# Mutational analysis of a nanobody designed against BAMEG_1894

The target was the putative metal-dependent hydrolase BAMEG_1894 from Bacillus anthracis.

Target sequence: MNDLRYPIGQFTYKRPITEEMIDTWIQEIEDLPNELTKAIKDLDQKQLDTPYRVGGWTVRQVVHHVVDSHMNSYIRFKLALTEKNPTIKPYKEEKWAELPDSKLPVDVSLVMLESLHKRWVNLLYSLELEDLEKTFNHPDTGETKLAAAIGLYAWHGRHHTAHITSLRKRLNW

Starting nanobody, numbered sequentially: QWQLVESGGGLVQAGGSLRLSCTASGFTIRHFDMGWYRQTAGNEREWVALIRTDGITNYADSVKGRFTISRDNAKNTVYLQMNSLKPEDTAVYYCTARRAALRSSGGPIYWGQGTPVTVSS

Structure prediction before any mutation:
């Protein structure tokens, strides 16, 4: 994988989505806070403020973005489980990454992510087969089934962790 | 990689006891119903015991009163205490897991590699 933006490739999967795939994806979501914490361990402030690629976010921004993204996703799951195909509000992630709270110490977001994922994972493990067919509507990309969203966010956490671990390898950190 | 690894099998005389262990790696058993099956040569696998995430247990009639299933979520391990063993308990014993939310709808069953148990007269 030579693309610095997609170190583990884009999200893809074989259809149909199987229950084994769902179980694997939930476990990946459960593992993510620990994996992200390990990826940034012992980095100093200069390292945290290094872009993971030219024109990309800093490691610090990546960590805060994972929380921003997964908060939105967690809410979208709850909306889809309690309403019929609700329209969700997309957010401008690049603008969010420039807000002052994205300059905070990364520990603030790592603690938040741990708690967020505990609630999210508990919810995900409770889903029955019919729940996996429930949807939300994204105004830009359309209807999304929860089964596919689980896979997307399992990949998303690994994707951004790989931005950091790939940077560490390239720079011998 | 998700794995279930059984241990504690072996040779024991009739009337004796064994304790089987099954440790999960790559996932946490907290959200899974755990169980044991066994298989004798030339036969299909036979259900033995189940322990649900809420602690409710069930047993095959052939082992009731002699076998006890338990779980330790902190150690990611499930146990089968086998007492008053009989020659007909001779089998390869397999640990199983199934996500609890799929109990009634039939989700996938994950299987260990098995541990042999031989009960001699």
């Amino acid at each position: 994988m030579n693309d610095l933006r997609y170190p583990i490739g884009q999200f893809t999967y074989k259809r149909p989505i199987t229950e084994e795939m769902i179980d694997t994806w939930i476990q990946e979501i459960e593992d993510l806070p620990n994996e992200l914490t390990k990826a940034i361990k012992d980095l100093d402030q200069k390292q945290l403020d290094t872009p993971y690629r030219v024109g990309g976010w800093t490691v610090r921004q990546v960590v805060h973005h994972v929380v921003d993204s997964h908060m939105n996703s967690y809410i979208r799951f709850k909306l889809a489980l309690t309403e019929k195909n609700p329209t969700i509000k997309p957010y401008k992630e690049e603008k969010w990454a420039e807000l002052p709270d994205s300059k905070l110490p990364v520990d603030v977001s790592l603690v938040m992510l741990e708690s967020l994922h505990k609630r999210w994972v508990n919810l995900l493990y409770s889903l029955e087969l019919e729940d996996l067919e429930k949807t939300f509507n994204h105004p830009d990309t359309g209807e999304t089934k929860l089964a596919a969203a689980i896979g997307l966010y399992a990949w998303h956490g690994r994707h951004h962790t790989a931005h950091i671990t790939s940077l560490r390898k390239r720079l011998n950190w | 990689q998700w794995q279930l690894v059984e241990s504690g099998g072996g040779l024991v005389q009739a009337g004796g006891s064994l304790r089987l262990s099954c440790t999960a790696s790559g996932f946490t058993i907290r959200h899974f119903d755990m169980g044991w099956y066994r298989q004798t040569a030339g036969n299909e696998r036979e259900w033995v015991a189940l322990i649900r995430t809420d602690g409710i247990t069930n047993y095959a009639d052939s082992v009731k009163g002699r076998f006890t299933i338990s779980r330790d979520n902190a150690k990611n391990t499930v146990y089968l205490q086998m007492n008053s063993l009989k020659p007909e308990d001779t089998a390869v014993y397999y640990c199983t897991a199934r996500r609890a939310a799929l109990r009634s709808s039939g989700g996938p069953i994950y299987w260990g590699q098995g541990t042999p148990v031989t009960v001699s007269s």

All structures, and every gain, loss or neutral effect reported here, were computed rather than measured.

## 1. F27N and I109L

Together, F27N and I109L were predicted to improve binding greatly. In CDR1, Asn27 rested against target Gln27, which Phe27 had only grazed. In CDR3, Leu109 reached target Glu19 and Glu20, whereas Ile109 had lacked a stable partner. Binder Arg98 replaced Arg99 in a salt bridge to target Glu19, binder Phe32 met target Asp23, and binder Pro108 lost its contacts. Neither mutation could be credited separately, and the double mutant became the parent sequence.

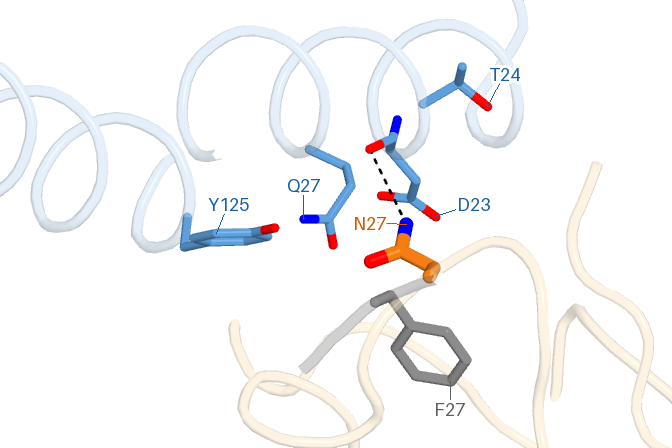
F27N near target Asp23, Thr24, Gln27 and Tyr125, with the old side chain gray, the new one orange and target residues blue. Each close-up shows one of several predicted models, with close polar atoms joined by dashes; the discussion ignores those that don't recur across predictions.

## 2. N27F and I56G

Combining N27F with I56G left computed binding about the same. Phe27 gave up most of the packing against target Gln27, and binder Trp2 replaced Phe32 against target Asp23. CDR2 position 56 made no lasting contact as either residue. The parent sequence was kept.

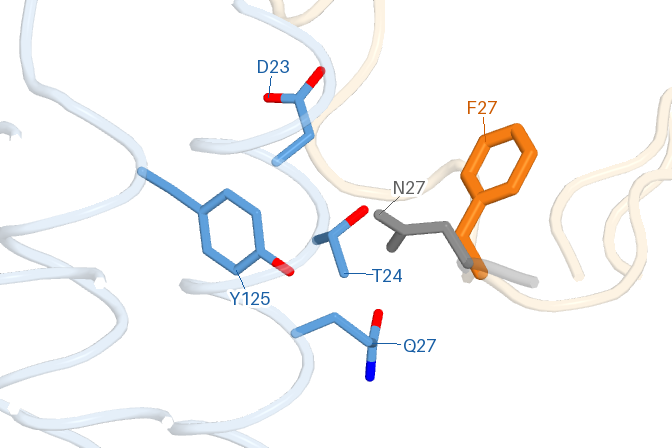
N27F near target Asp23, Thr24, Gln27 and Tyr125.

## 3. R98Y

With R98Y, computed binding went down sharply, and the mutant was dropped. Binder Arg98 had paired with target Glu19, and the mutant could not be placed reliably on the target. A neutral tyrosine cannot form that salt bridge, which probably accounted for the loss.

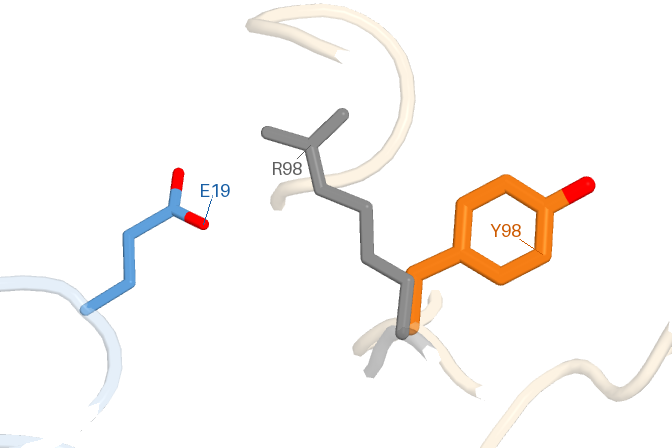
R98Y beside target Glu19.

## 4. H31D and L109N

The H31D and L109N mutant was far inferior by the score and was discarded. Binder His31 had lain against target Tyr125, and binder Leu109 against target Glu19 and Glu20; the mutant gave no dependable complex. Added negative charge near an acidic surface or the loss of leucine's nonpolar packing could have been responsible.

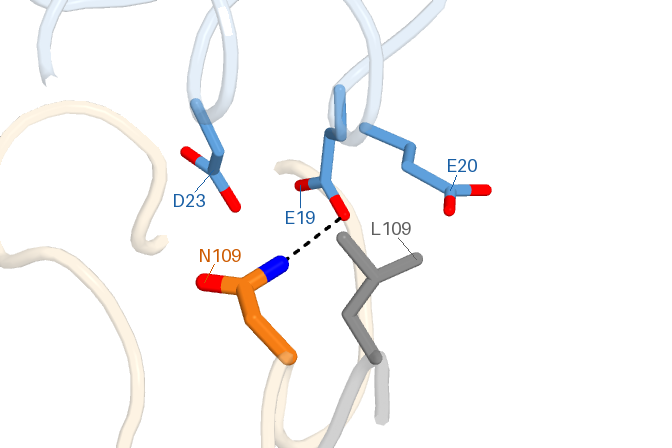
L109N near target Glu19, Glu20 and Asp23.

## 5. H31Y and S104K

H31Y with S104K improved the modelled interface, and both entered the parent sequence. The larger ring of binder Tyr31 kept the contact with target Tyr125 and extended to target Asn122. CDR3 position 104 had no consistent partner as serine or lysine, but the gain could not be assigned to either mutation alone.

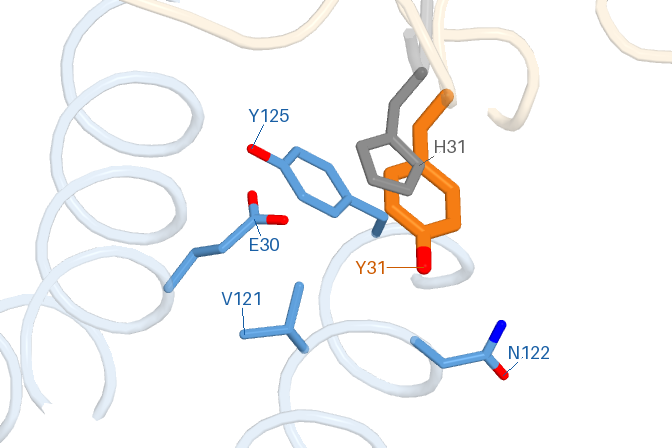
H31Y near target Glu30, Val121, Asn122 and Tyr125.

## 6. Y31H

The reversion Y31H had no appreciable effect on computed binding. Binder His31 retained target Tyr125 and lost Asn122, suggesting that the extra contact mattered little once the binder carried Lys104. The parent sequence kept Tyr31.

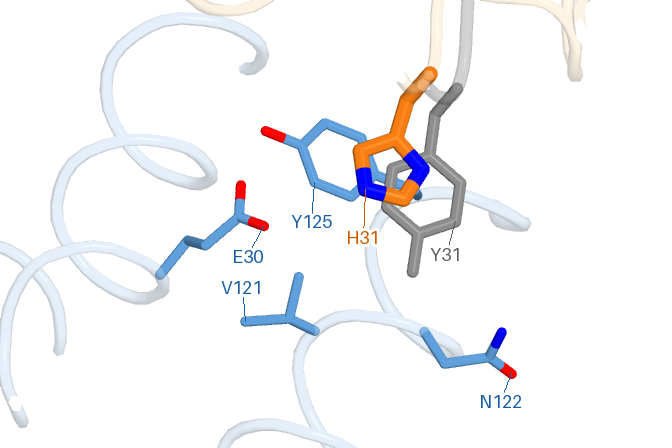
Y31H near target Glu30, Val121, Asn122 and Tyr125.

## 7. Y31H and A101S

Pairing Y31H with A101S was predicted to impair binding, and neither was adopted. Binder Ser101 kept alanine's packing against target Ser126 and added hydrogen bonds to the backbone of target Tyr125 and Leu127. Binder Arg99 lost its bonds to that same backbone, and binder Tyr110 its packing against target Asp23. Since Y31H alone was neutral, serine was the likely cause, perhaps by competing with the arginine.

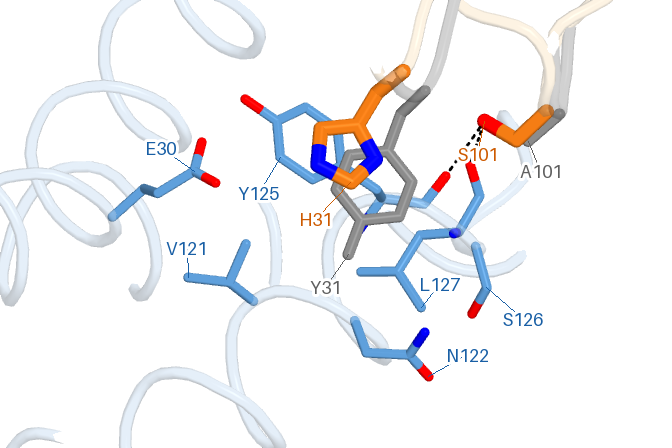
A101S and Y31H with target Glu30, Val121, Asn122, Tyr125, Ser126 and Leu127.

## 8. N27F

Computed binding went down with N27F alone, so Asn27 stayed. In this parent sequence, binder Asn27 lay against target Gln27 and hydrogen-bonded to target Tyr125 and the Asp23 backbone. A phenyl ring cannot supply those bonds, a plausible reason for the decline in this background. Binder Tyr31 also lost target Asn122, although binder Thr28 gained a hydrogen bond to target Gln27.

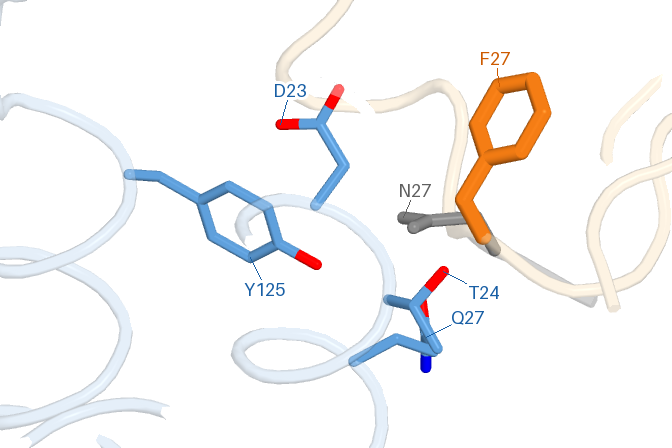
N27F with target Asp23, Thr24, Gln27 and Tyr125.

## 9. Y31F and R99F

With Y31F and R99F, the modelled interface deteriorated severely, and the pair was rejected. Binder Arg99 had formed a salt bridge with target Asp23 and hydrogen bonds to the backbone of target Tyr125 and Leu127. Phenylalanine offers neither, and no reliable binding mode emerged. This seemed a likelier cause than removing the hydroxyl of binder Tyr31, though the two were not separated.

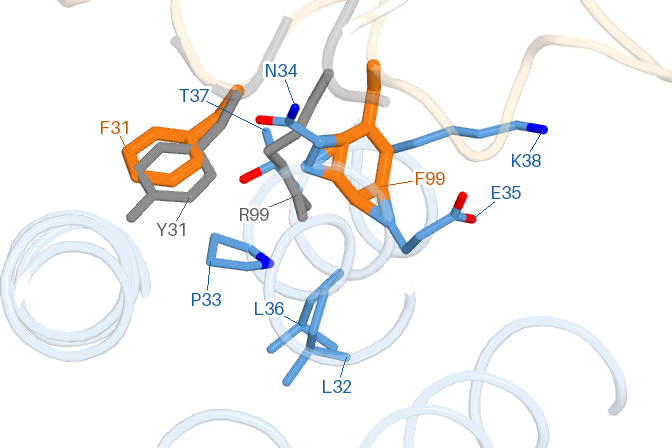
R99F and Y31F, with the old binder laid onto the new pose, near target Leu32 through Lys38.

## 10. T28Y and L102F

T28Y plus L102F was predicted to impair binding greatly and was not retained. The backbone of binder Thr28 had hydrogen-bonded to target Gln27, while binder Leu102 had fitted among target Glu19, Glu128 and Leu129. Either aromatic ring may have been too bulky, but the mutant's placement was too uncertain to tell.

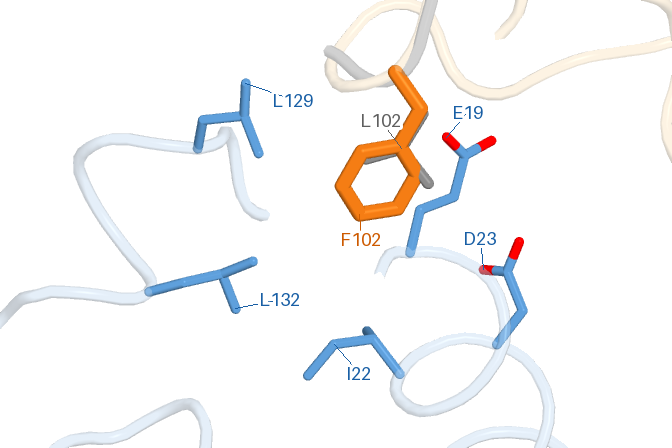
L102F, with the old binder laid onto the new pose, near target Glu19, Ile22, Asp23, Leu129 and Leu132.

## 11. R98Y

Repeated in the updated parent sequence, R98Y was again far inferior by the score and was dropped. Without the arginine that paired with target Glu19, no trustworthy complex formed. Binder Tyr31 and Lys104 evidently did not compensate.

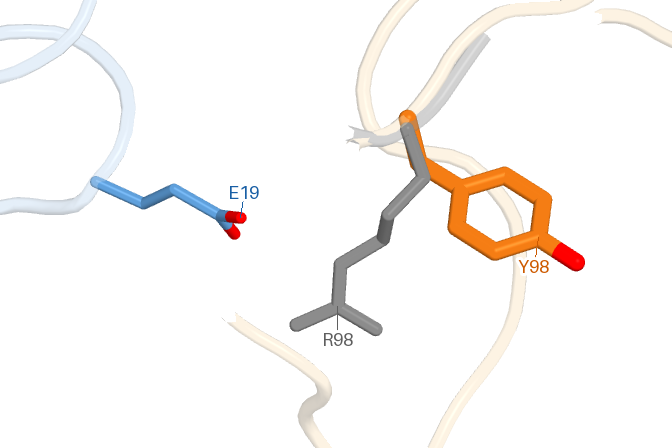
R98Y next to target Glu19.

## 12. T28K

T28K was essentially neutral by the score and was not carried forward. This CDR1 position bonded to target Gln27 through its own backbone, which presumably let lysine preserve the interaction. Binder Tyr31 lost target Asn122 at no evident cost.

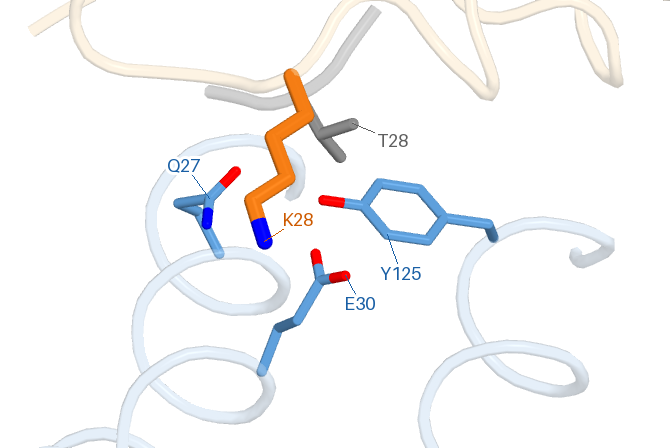
T28K near target Gln27, Glu30 and Tyr125.

## 13. R30Y and R99I

R30Y with R99I sent computed binding down steeply, and the parent sequence stood. Binder position 30 had no stable contact before or after. Binder Ile99 still touched target Asp23 and Tyr125 but lacked arginine's salt bridge and backbone hydrogen bonds, suggesting that packing alone was insufficient there. Elsewhere in the binder, Ala101 and Ser105 gained contacts, while Thr28, Leu109 and Tyr110 lost some.

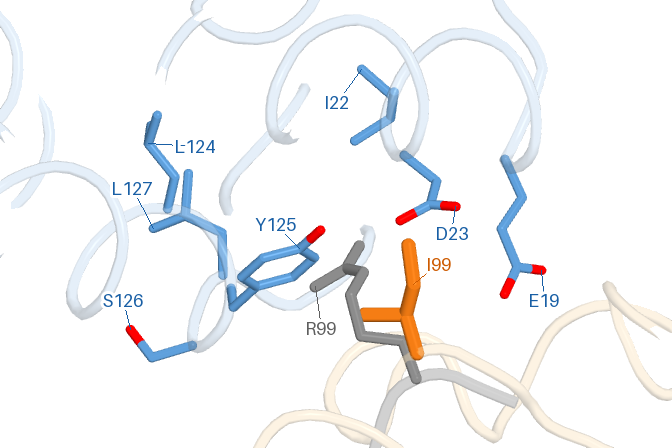
R99I among target Glu19, Ile22, Asp23 and Leu124 through Leu127.

## 14. G26I

The G26I mutant was slightly superior by the score and became the parent sequence. Binder position 26 only brushed target Gln27 as either residue, but neighbouring binder Asn27 gained a hydrogen bond to that glutamine. Replacing a flexible glycine may have helped indirectly by shaping CDR1.

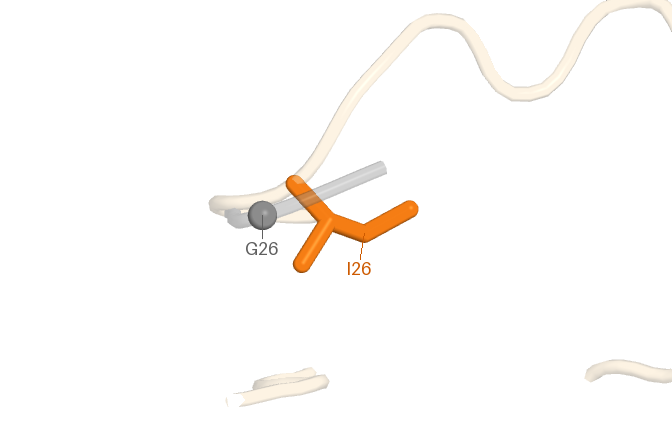
G26I, with no target residue close enough to be drawn.

## 15. N27F and Y31H

N27F and Y31H together left computed binding roughly level, and the parent sequence was retained. Binder Phe27 lost the hydrogen bond to target Gln27, and binder His31 did not reach target Asn122. Binder Phe32 and Leu109 also shed packing. New contacts from framework Trp2 to target Glu20 and Thr24 may have offset these losses.

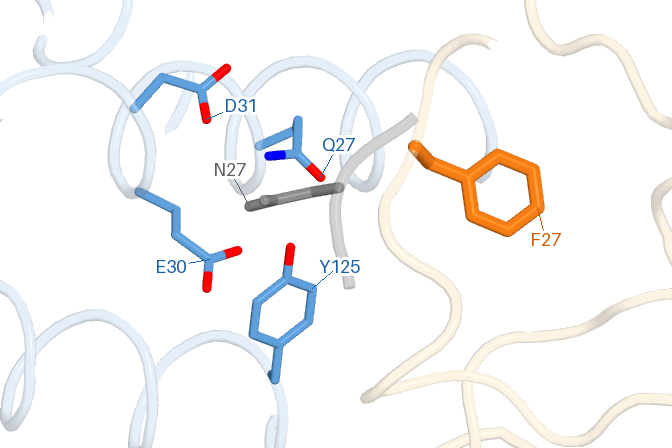
N27F near target Gln27, Glu30, Asp31 and Tyr125.

## 16. R98K and L102I

The modelled interface deteriorated with R98K and L102I, which were set aside. Binder Ile102 kept leucine's partners, but Lys98, though still positive, did not hold target Glu19. Binder Arg99 took up that glutamate and lost its bonds to the backbone of target Tyr125 and Leu127. The contacts pointed to lysine's shorter reach, without excluding an effect of isoleucine.

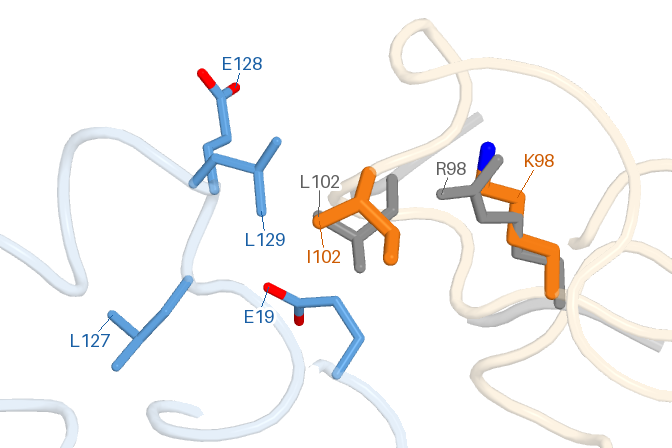
L102I and R98K near target Glu19, Leu127, Glu128 and Leu129.

## 17. N27F

In the Ile26 background, N27F alone was predicted to leave binding about unchanged and was not adopted. Binder Phe27 scarcely met target Gln27, and binder Phe32 lost target Tyr125. Framework Trp2 gained packing and a hydrogen bond with target Thr24, possibly providing compensation that mutant 8 had lacked.

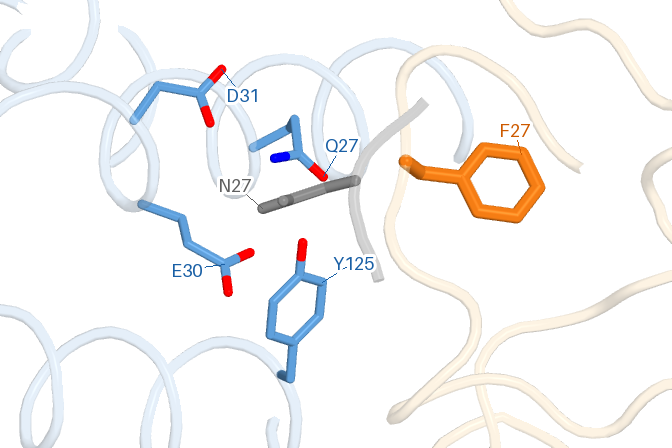
N27F with target Gln27, Glu30, Asp31 and Tyr125.

## 18. Y110R

Y110R was predicted to impair binding severely and was rejected. Binder Tyr110 had lain across target Glu20 and Asp23 and hydrogen-bonded to the latter. Arginine only skimmed them despite its complementary charge, implying that the ring's fit mattered more. CDR1 contacts also rearranged: binder Asn27 exchanged target Gln27 for target Asp31, and binder Phe32 lost target Asp23.

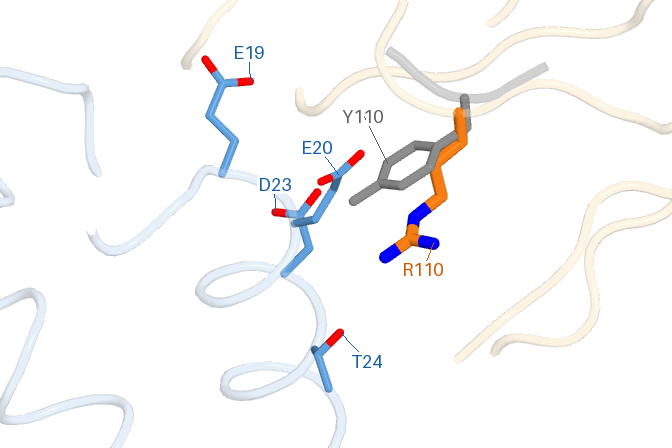
Y110R near target Glu19, Glu20, Asp23 and Thr24.

## Final design and target preferences

Mutant 14 was the best overall and far superior to the start by the score. It carried G26I, F27N, H31Y, S104K and I109L, and its interface was predicted with confidence.

Final sequence: QWQLVESGGGLVQAGGSLRLSCTASINTIRYFDMGWYRQTAGNEREWVALIRTDGITNYADSVKGRFTISRDNAKNTVYLQMNSLKPEDTAVYYCTARRAALRKSGGPLYWGQGTPVTVSS

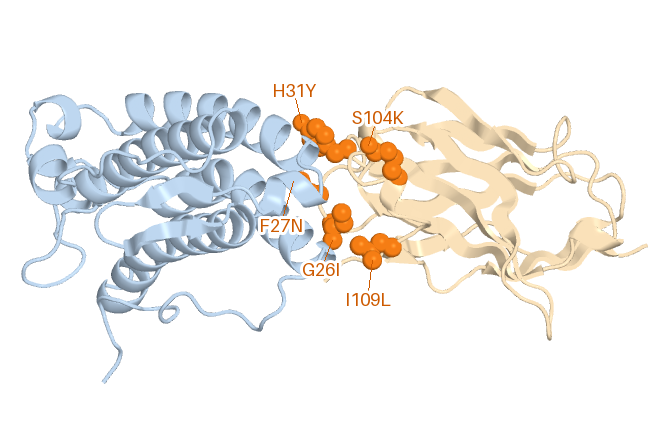
The final complex, with the target pale blue, the binder pale orange and side chains that differ from the start as orange spheres.

The predictions favored two CDR3 arginines facing the target's acidic helix: Arg98 paired with target Glu19, and Arg99 linking target Asp23 to the backbone of target Tyr125 and Leu127. Around them, they favored close packing, with binder Tyr110 over target Glu20 and Asp23, a small nonpolar residue at binder position 101, and leucines at 102 and 109, although the leucines were varied only in double mutants.

In CDR1, rings at positions 31 and 32 covered target Tyr125, with histidine serving about as well as tyrosine at 31. Binder Arg30 also paired with target Glu30 in the final model. Binder Ile26 helped slightly, Asn27 outperformed phenylalanine only in some backgrounds, and position 28 tolerated lysine.

The predictions disfavored replacing either CDR3 arginine, introducing a competing hydrogen-bond donor at binder position 101, or trading the ring at 110 for positive charge. On weaker evidence from paired mutations, they also argued against aspartate at binder position 31, asparagine at 109, and aromatic bulk at 28 or 102.